Scientist: What is the starting design, and how does it sit on its target?

The target is a TniQ family protein from Streptomycetaceae: MGTYRQTVVDMDASPEEAAAGSERGRGWLEAEGFIRPVPWRGDLVYLAGPQWREAVDLVSWDWRARLKGLEEEPCDELRVVVGRTVFCAGQGDAPAALCPHCRSAAPDWPGEALDAWYATGAADLDCPACAHRAPLPEWNWTDDYFALAHLGFEFDDWPPLHPRFTEAFGRALGHRIRVVAGKI

The starting design is a 70-residue minibinder: MDKKKLLKFLEFEKFMNKVQIKQLNVAIENYAKAMGNPGARAMYEEAVYQRKKAVKLLEYVIKELKKLYQ

The predicted pose of the binder on its target:
């Protein structure tokens, strides 16, 4: 039991751009009807909007879950994470870092690089197979388990996001995106 | 279990606890600002305490295993 979180991560937003990117992303989501503003304690929260069904994949959803999805809109607020973050898929086995050049899995846990990036925003990792050196955020992870970035949009307990929606969202952001999903 | 694989798993679990501690502390800070449910705050604070203990235990186990693997 727990929350199923799907995070659309902006892979290209810099630390300096992330706040503006958050407003651009939230604005597009609202303009397209995927979320709607609701006043709460002198501020706004953003709940599922009238077009929320267009953002999710109801066809491949389990038949019982599909019936519930048609009857129940998501009730959790959209959260936007701005700032240096390790976005995680939650429950699972340890992922491997995958070289962005040769795609080989690094055999060792890159703990020092992860800690350094999380603390400072700067860490490189050398591929042990091809010797390519790249910033840690450029590395991939098995099952897309991690994304190291500065901007993410969290959809808790929504049905699976449709690839058409996430692709359109990426175009609206003007950046590459990665979807990090899992049970937290 | 392979020694290298066990060490990798322990390092991963330690890192995940550190990530969760940071996320829970953000939630606690946001809760204080929003004047939220007092019971929820206490649950977050207890979760932080438990995860800090897990990090300390994992640090110790990793240290001892590295000695044994020398």

Colleague: Every structure and binding effect we discuss is computed, not measured. The binder lays its first helix against the target. Its F12, F15 and M16 cover a largely hydrophobic surface that includes target V86, P95, W109, Y145 and F146. Binder K8 and E11 lean on target W109, and V19 and K22 on target Y118, while K4 and K18 form salt bridges with target D108 and D115, respectively.

Scientist: What does V19D/M35Q do?

Colleague: Predicted affinity is lower. D19 keeps valine's contact with target Y118 and adds a hydrogen bond, but binder M16 leaves target Y145, and Q35 loses methionine's faint contact with target R41. Desolvating a carboxylate may cost more than the bond repays, though the two mutations aren't separated.

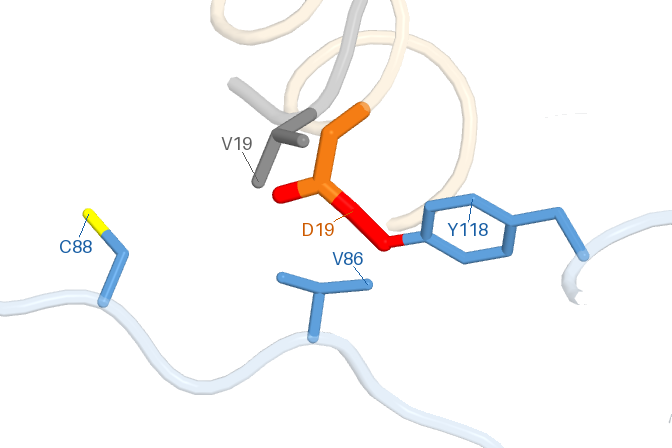
V19D is shown with the old side chain gray, the new one orange, and target V86, C88 and Y118 blue. Only one of the repeated predictions is pictured each time, with dashes for its possible hydrogen bonds; the discussion ignores those that don't recur across predictions.

Scientist: And E13R/V19R?

Colleague: It is predicted to destabilize the complex severely. E13 has no lasting target contact, V19 rests on target Y118, and the mutant has no reliable placement to compare them with. Arginine may fit poorly at 19, but E13R could also contribute.

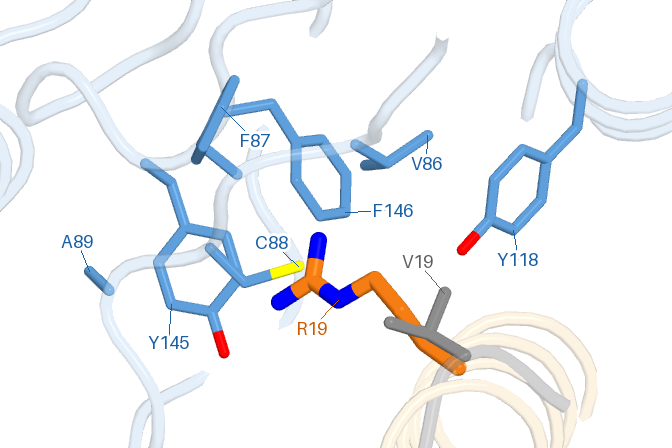
V19R is overlaid on the earlier design's pose, near target V86, C88, Y118 and F146.

Scientist: How about Q23R/G39E?

Colleague: Predicted affinity is higher, and this mutant becomes the current lead. Q23 only grazes target V86, whereas R23 forms a salt bridge with target E154, despite the positive target R5 nearby. Binder V19 also gains contact with target V86. Position 39, in the second helix, has no steady contact either way, so the bridge is the likelier explanation.

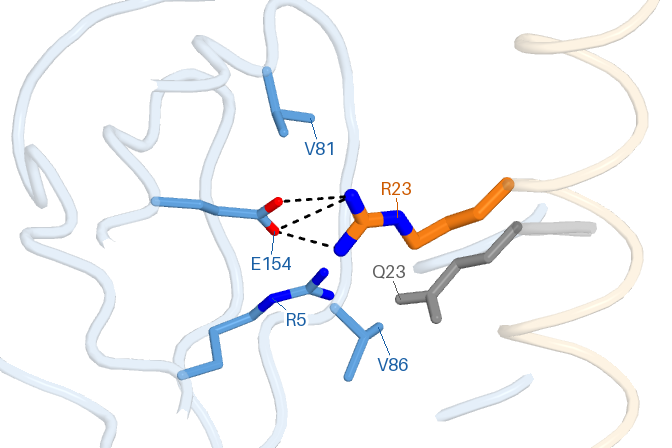
Q23R is shown with target R5, V86 and E154.

Scientist: What happens with K22S/R23F?

Colleague: Predicted affinity is much lower. S22 stays against target Y118 and adds a hydrogen bond, but F23 gives up the bridge to target E154 and merely brushes target R5. Binder F15 also loses target Y118, and V19 loses target V86. An aromatic ring seems a poor replacement for a charge pair.

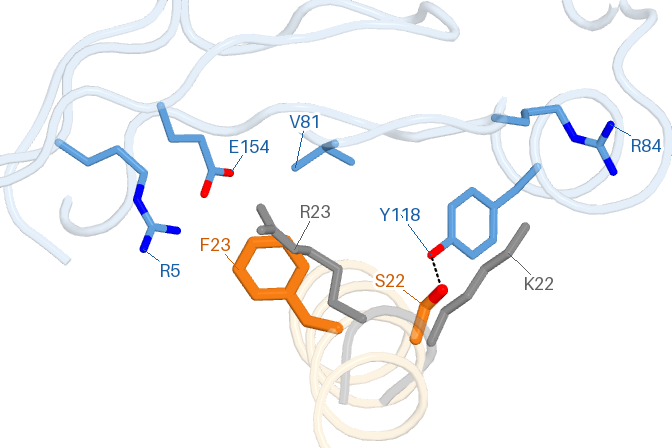
K22S/R23F is shown with target R5, R84, Y118 and E154.

Scientist: And E11Q/V19R?

Colleague: That pair is predicted to be damaging. Q11 lies on target W109 as glutamate does. R19 hydrogen-bonds to the backbone of target V86 but loses valine's packing on target Y118, and binder M16 leaves target Y145. Charge at 19 may unsettle the neighboring hydrophobic contacts, although it never appears as a lone mutation.

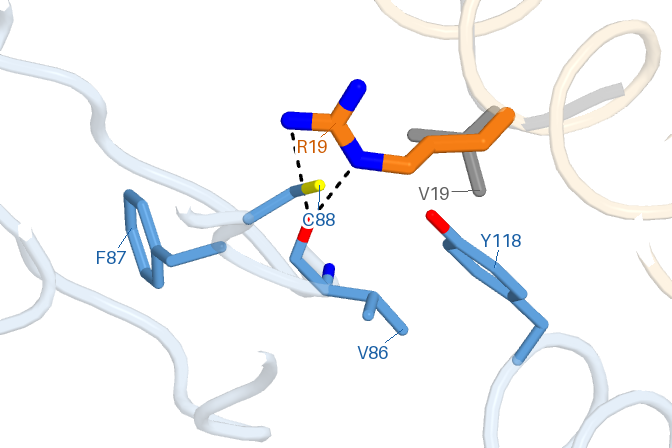
V19R is shown with target V86, C88 and Y118.

Scientist: What about E11L/N30R/K56E?

Colleague: It is predicted to stabilize the complex, so all three mutations join the current lead. L11 keeps the contact with target W109, and leucine plausibly suits that ring better than glutamate. Farther along the helix, R30 bridges to target E77, where N30 has no steady partner. Position 56 stays off the interface. L11, R30 or both may outweigh the lost packing of binder F15 on target W109 and V19 on target V86.

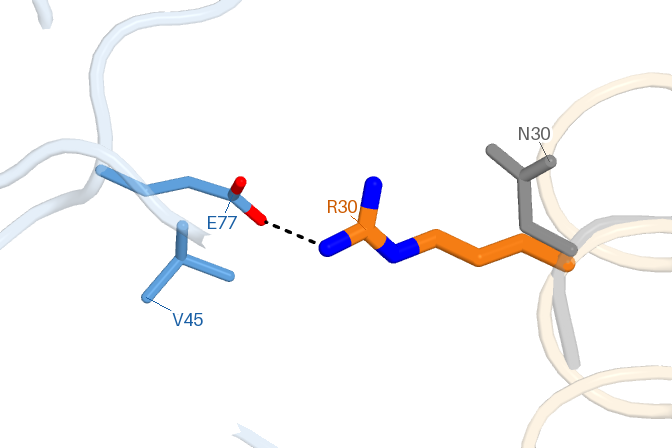
N30R is shown near target V45 and E77, with the old binder overlaid on the new pose.

Scientist: How does K4W/F15V fare?

Colleague: Predicted affinity is lower. W4 forfeits the salt bridge to target D108. F15 spans target V86, L114, Y118 and F146, while the shorter valine reaches only L114 and D115. Binder F12 also slips from target D93 and P95. New contacts from binder L11 and K18 apparently don't compensate for the lost charge and bulk.

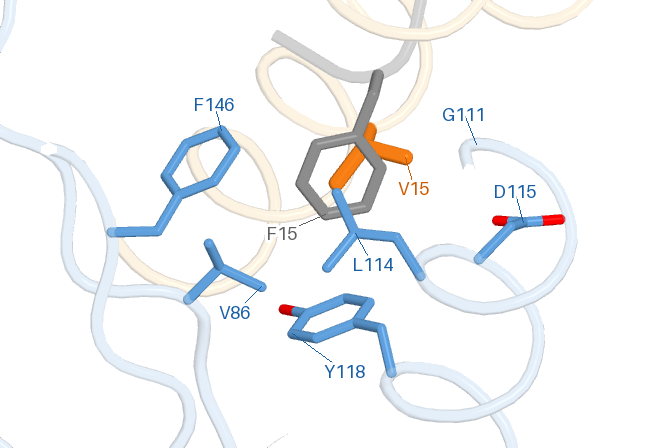
F15V is shown with target V86, L114, D115, Y118 and F146.

Scientist: And R23H/K66N?

Colleague: This mutant is predicted to destabilize the complex. Histidine, shorter and mostly neutral, loses the bridge to target E154 and only skims target T85, V86 and Y118. In the second helix, N66 loses just a marginal contact with target E112, so position 23 probably matters more.

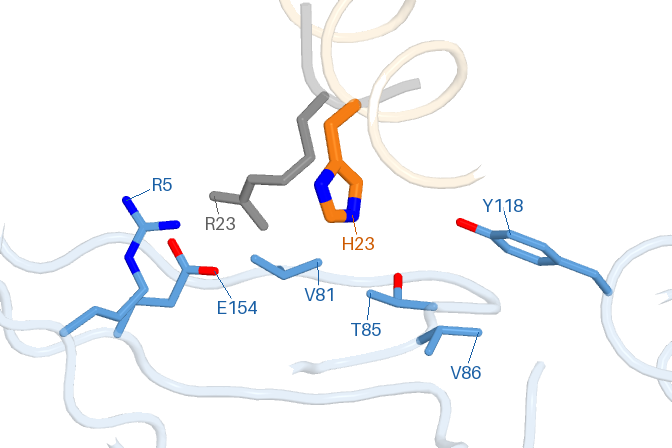
R23H is shown with target T85, V86, Y118 and E154.

Scientist: What does V19I/K22Q/A34P do?

Colleague: It is predicted to be advantageous and becomes the current lead. Position 19 stays hydrophobic, moving its packing from target Y118 to V86. Q22 hydrogen-bonds to target Y118, replacing lysine's packing there and its bond to the backbone of target R84. P34 keeps alanine's contact with target W40 and backbone hydrogen bond to target R41. Binder Y31 gains hydrogen bonds to target E77 and R79, and L11 reaches target G111. No single mutation can take the credit.

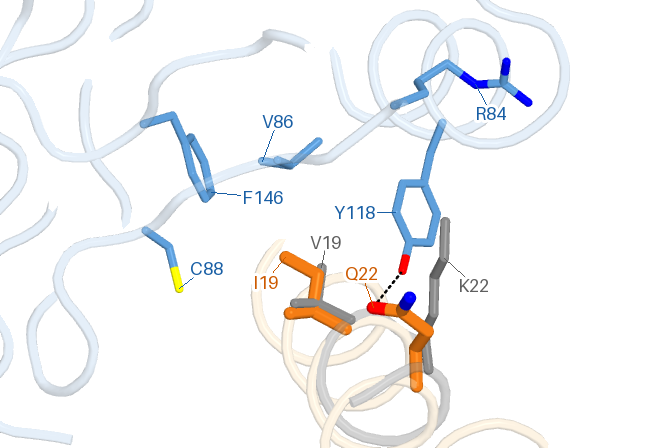
V19I/K22Q is shown with target R84, V86 and Y118.

Scientist: How about K8I/F12I/K14H?

Colleague: Predicted affinity is far lower. The pose shifts, although I8 retains lysine's contacts with target A94 and W109. I12 loses the ring's contacts with target D93 and A94, and H14 loses the bridge to target D115. The bridge from binder K4 to target D108 goes too. A branched side chain may fill the site at 12 less well than a flat ring.

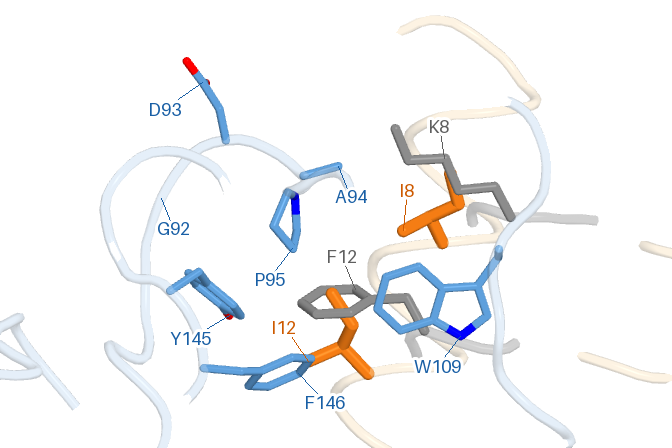
K8I/F12I is shown with target D93, A94, P95 and W109.

Scientist: And R23Q/R30H/P34A?

Colleague: It is predicted to be damaging. Q23 and H30 lose the bridges to target E154 and E77, A34 no longer holds target W40 and R41, and binder Y31 loses its hydrogen bonds. Alanine makes those contacts at 34 in the previous lead, so losing the arginines may be what loosens this end of the helix.

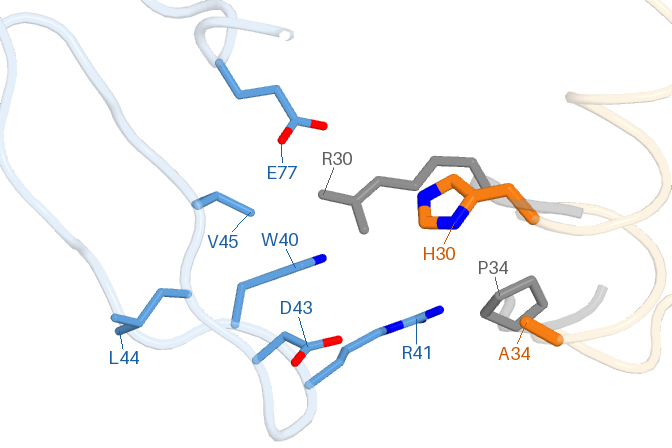
R30H/P34A is shown with target W40, R41 and E77.

Scientist: What happens with L11N/R23N?

Colleague: The complex is predicted to be strongly destabilized. N11 still meets target W109 but loses G111, and N23 has no steady partner in place of target E154. The salt bridges of binder K14 and R30 also disappear. Asparagine may be too polar for the first site and too short and neutral for the second.

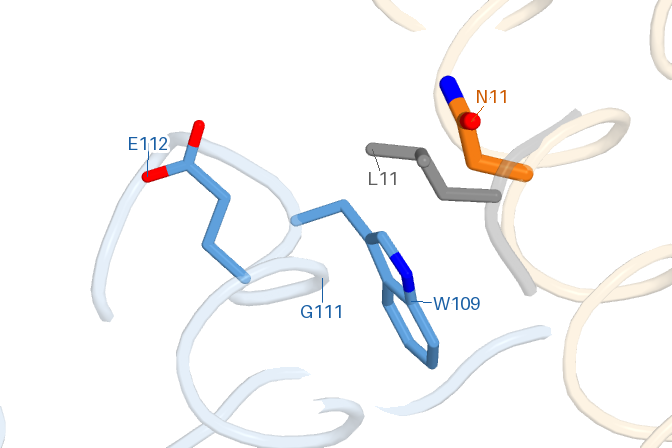
L11N is shown with target W109, G111 and E112.

Scientist: What about F12L/R30S/K66E?

Colleague: That is predicted to be very damaging. In the current lead, F12 nestles among target P95, W109, Y145 and F146, while R30 and K66 bridge to target E77 and E112. The mutations remove the ring and both positive charges, but the mutant cannot be placed reliably, so its contacts can't tell us which loss dominates.

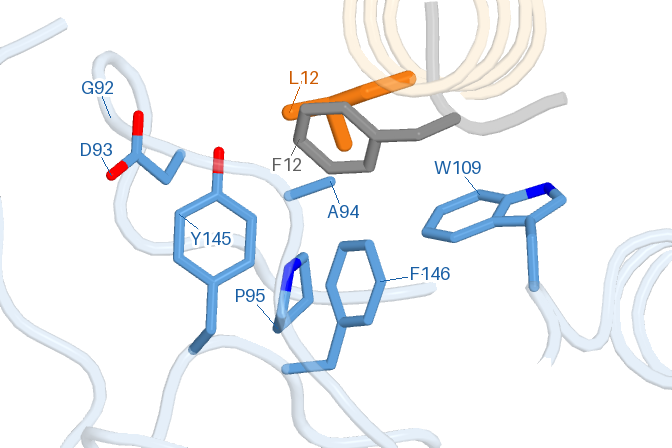
F12L is shown with target P95, W109, Y145 and F146.

Scientist: And K14H/R30V/Y31D?

Colleague: Predicted affinity is lower. H14 and V30 lose the bridges to target D115 and E77. Where Y31 hydrogen-bonds to target E77 and R79, D31 hardly reaches R79. Removing positive charges and adding a negative one probably suits these acidic patches poorly.

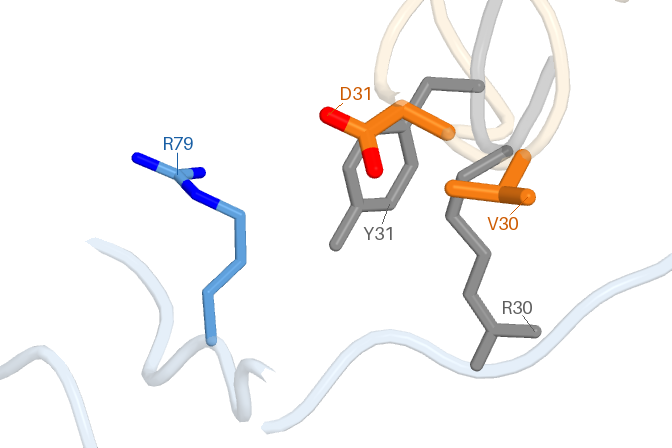
R30V/Y31D is shown near target R79, with the old binder overlaid on the new pose.

Scientist: How does K8L/F12I/R30K fare?

Colleague: Much lower affinity is predicted, and the current lead stands. The mutations alter K8's contact with target A94 and W109, F12's aromatic packing and R30's bridge to target E77, and no dependable pose shows what replaces them. Lysine keeps the charge at 30, and every mutant lacking F12 fares very poorly, so the ring is the main suspect, though it never changes alone.

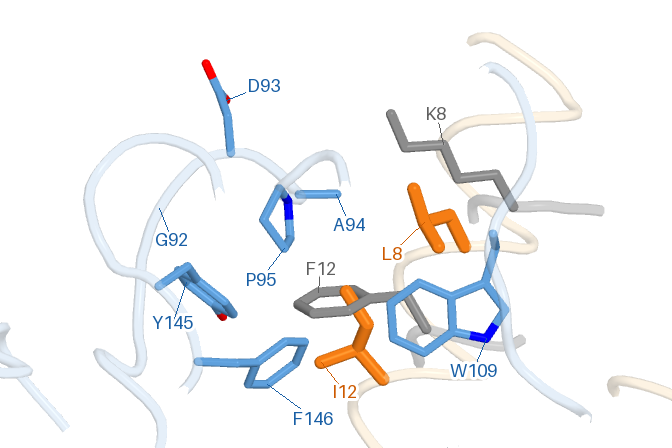
K8L/F12I is shown with target A94, P95, W109 and Y145.

Scientist: Which design is best overall?

Colleague: The one carrying E11L/V19I/K22Q/Q23R/N30R/A34P/G39E/K56E. Its predicted affinity is much higher than the starting design's, and its interface is modelled with confidence.

Its sequence is: MDKKKLLKFLLFEKFMNKIQIQRLNVAIERYAKPMGNPEARAMYEEAVYQRKKAVELLEYVIKELKKLYQ

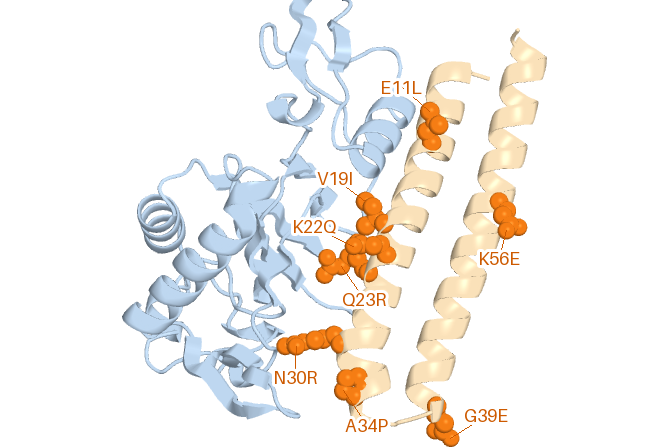
The final complex is shown with the target pale blue, the binder pale orange and the side chains that differ from the start as orange spheres.

Scientist: So what does this target want from a binder?

Colleague: The predictions favor a helix with a hydrophobic center: phenylalanines at 12 and 15, with M16 alongside, against the target's aromatic and aliphatic surface, flanked by leucine at 11 on target W109 and isoleucine at 19 on target V86.

Around that center they favor long, positive side chains facing the target's acids: R23 with target E154, R30 with target E77, K14 and K18 with target D115, K4 with target D108, and K66 with target E112. Binder Q22 and Y31 add hydrogen bonds, while E39 and E56 may simply be passengers.

Because the mutations come in groups, each preference is an inference. With that caveat, the predictions argue against shrinking the rings at 12 and 15, placing a charge at 19, or trading the arginines at 23 and 30 for neutral residues.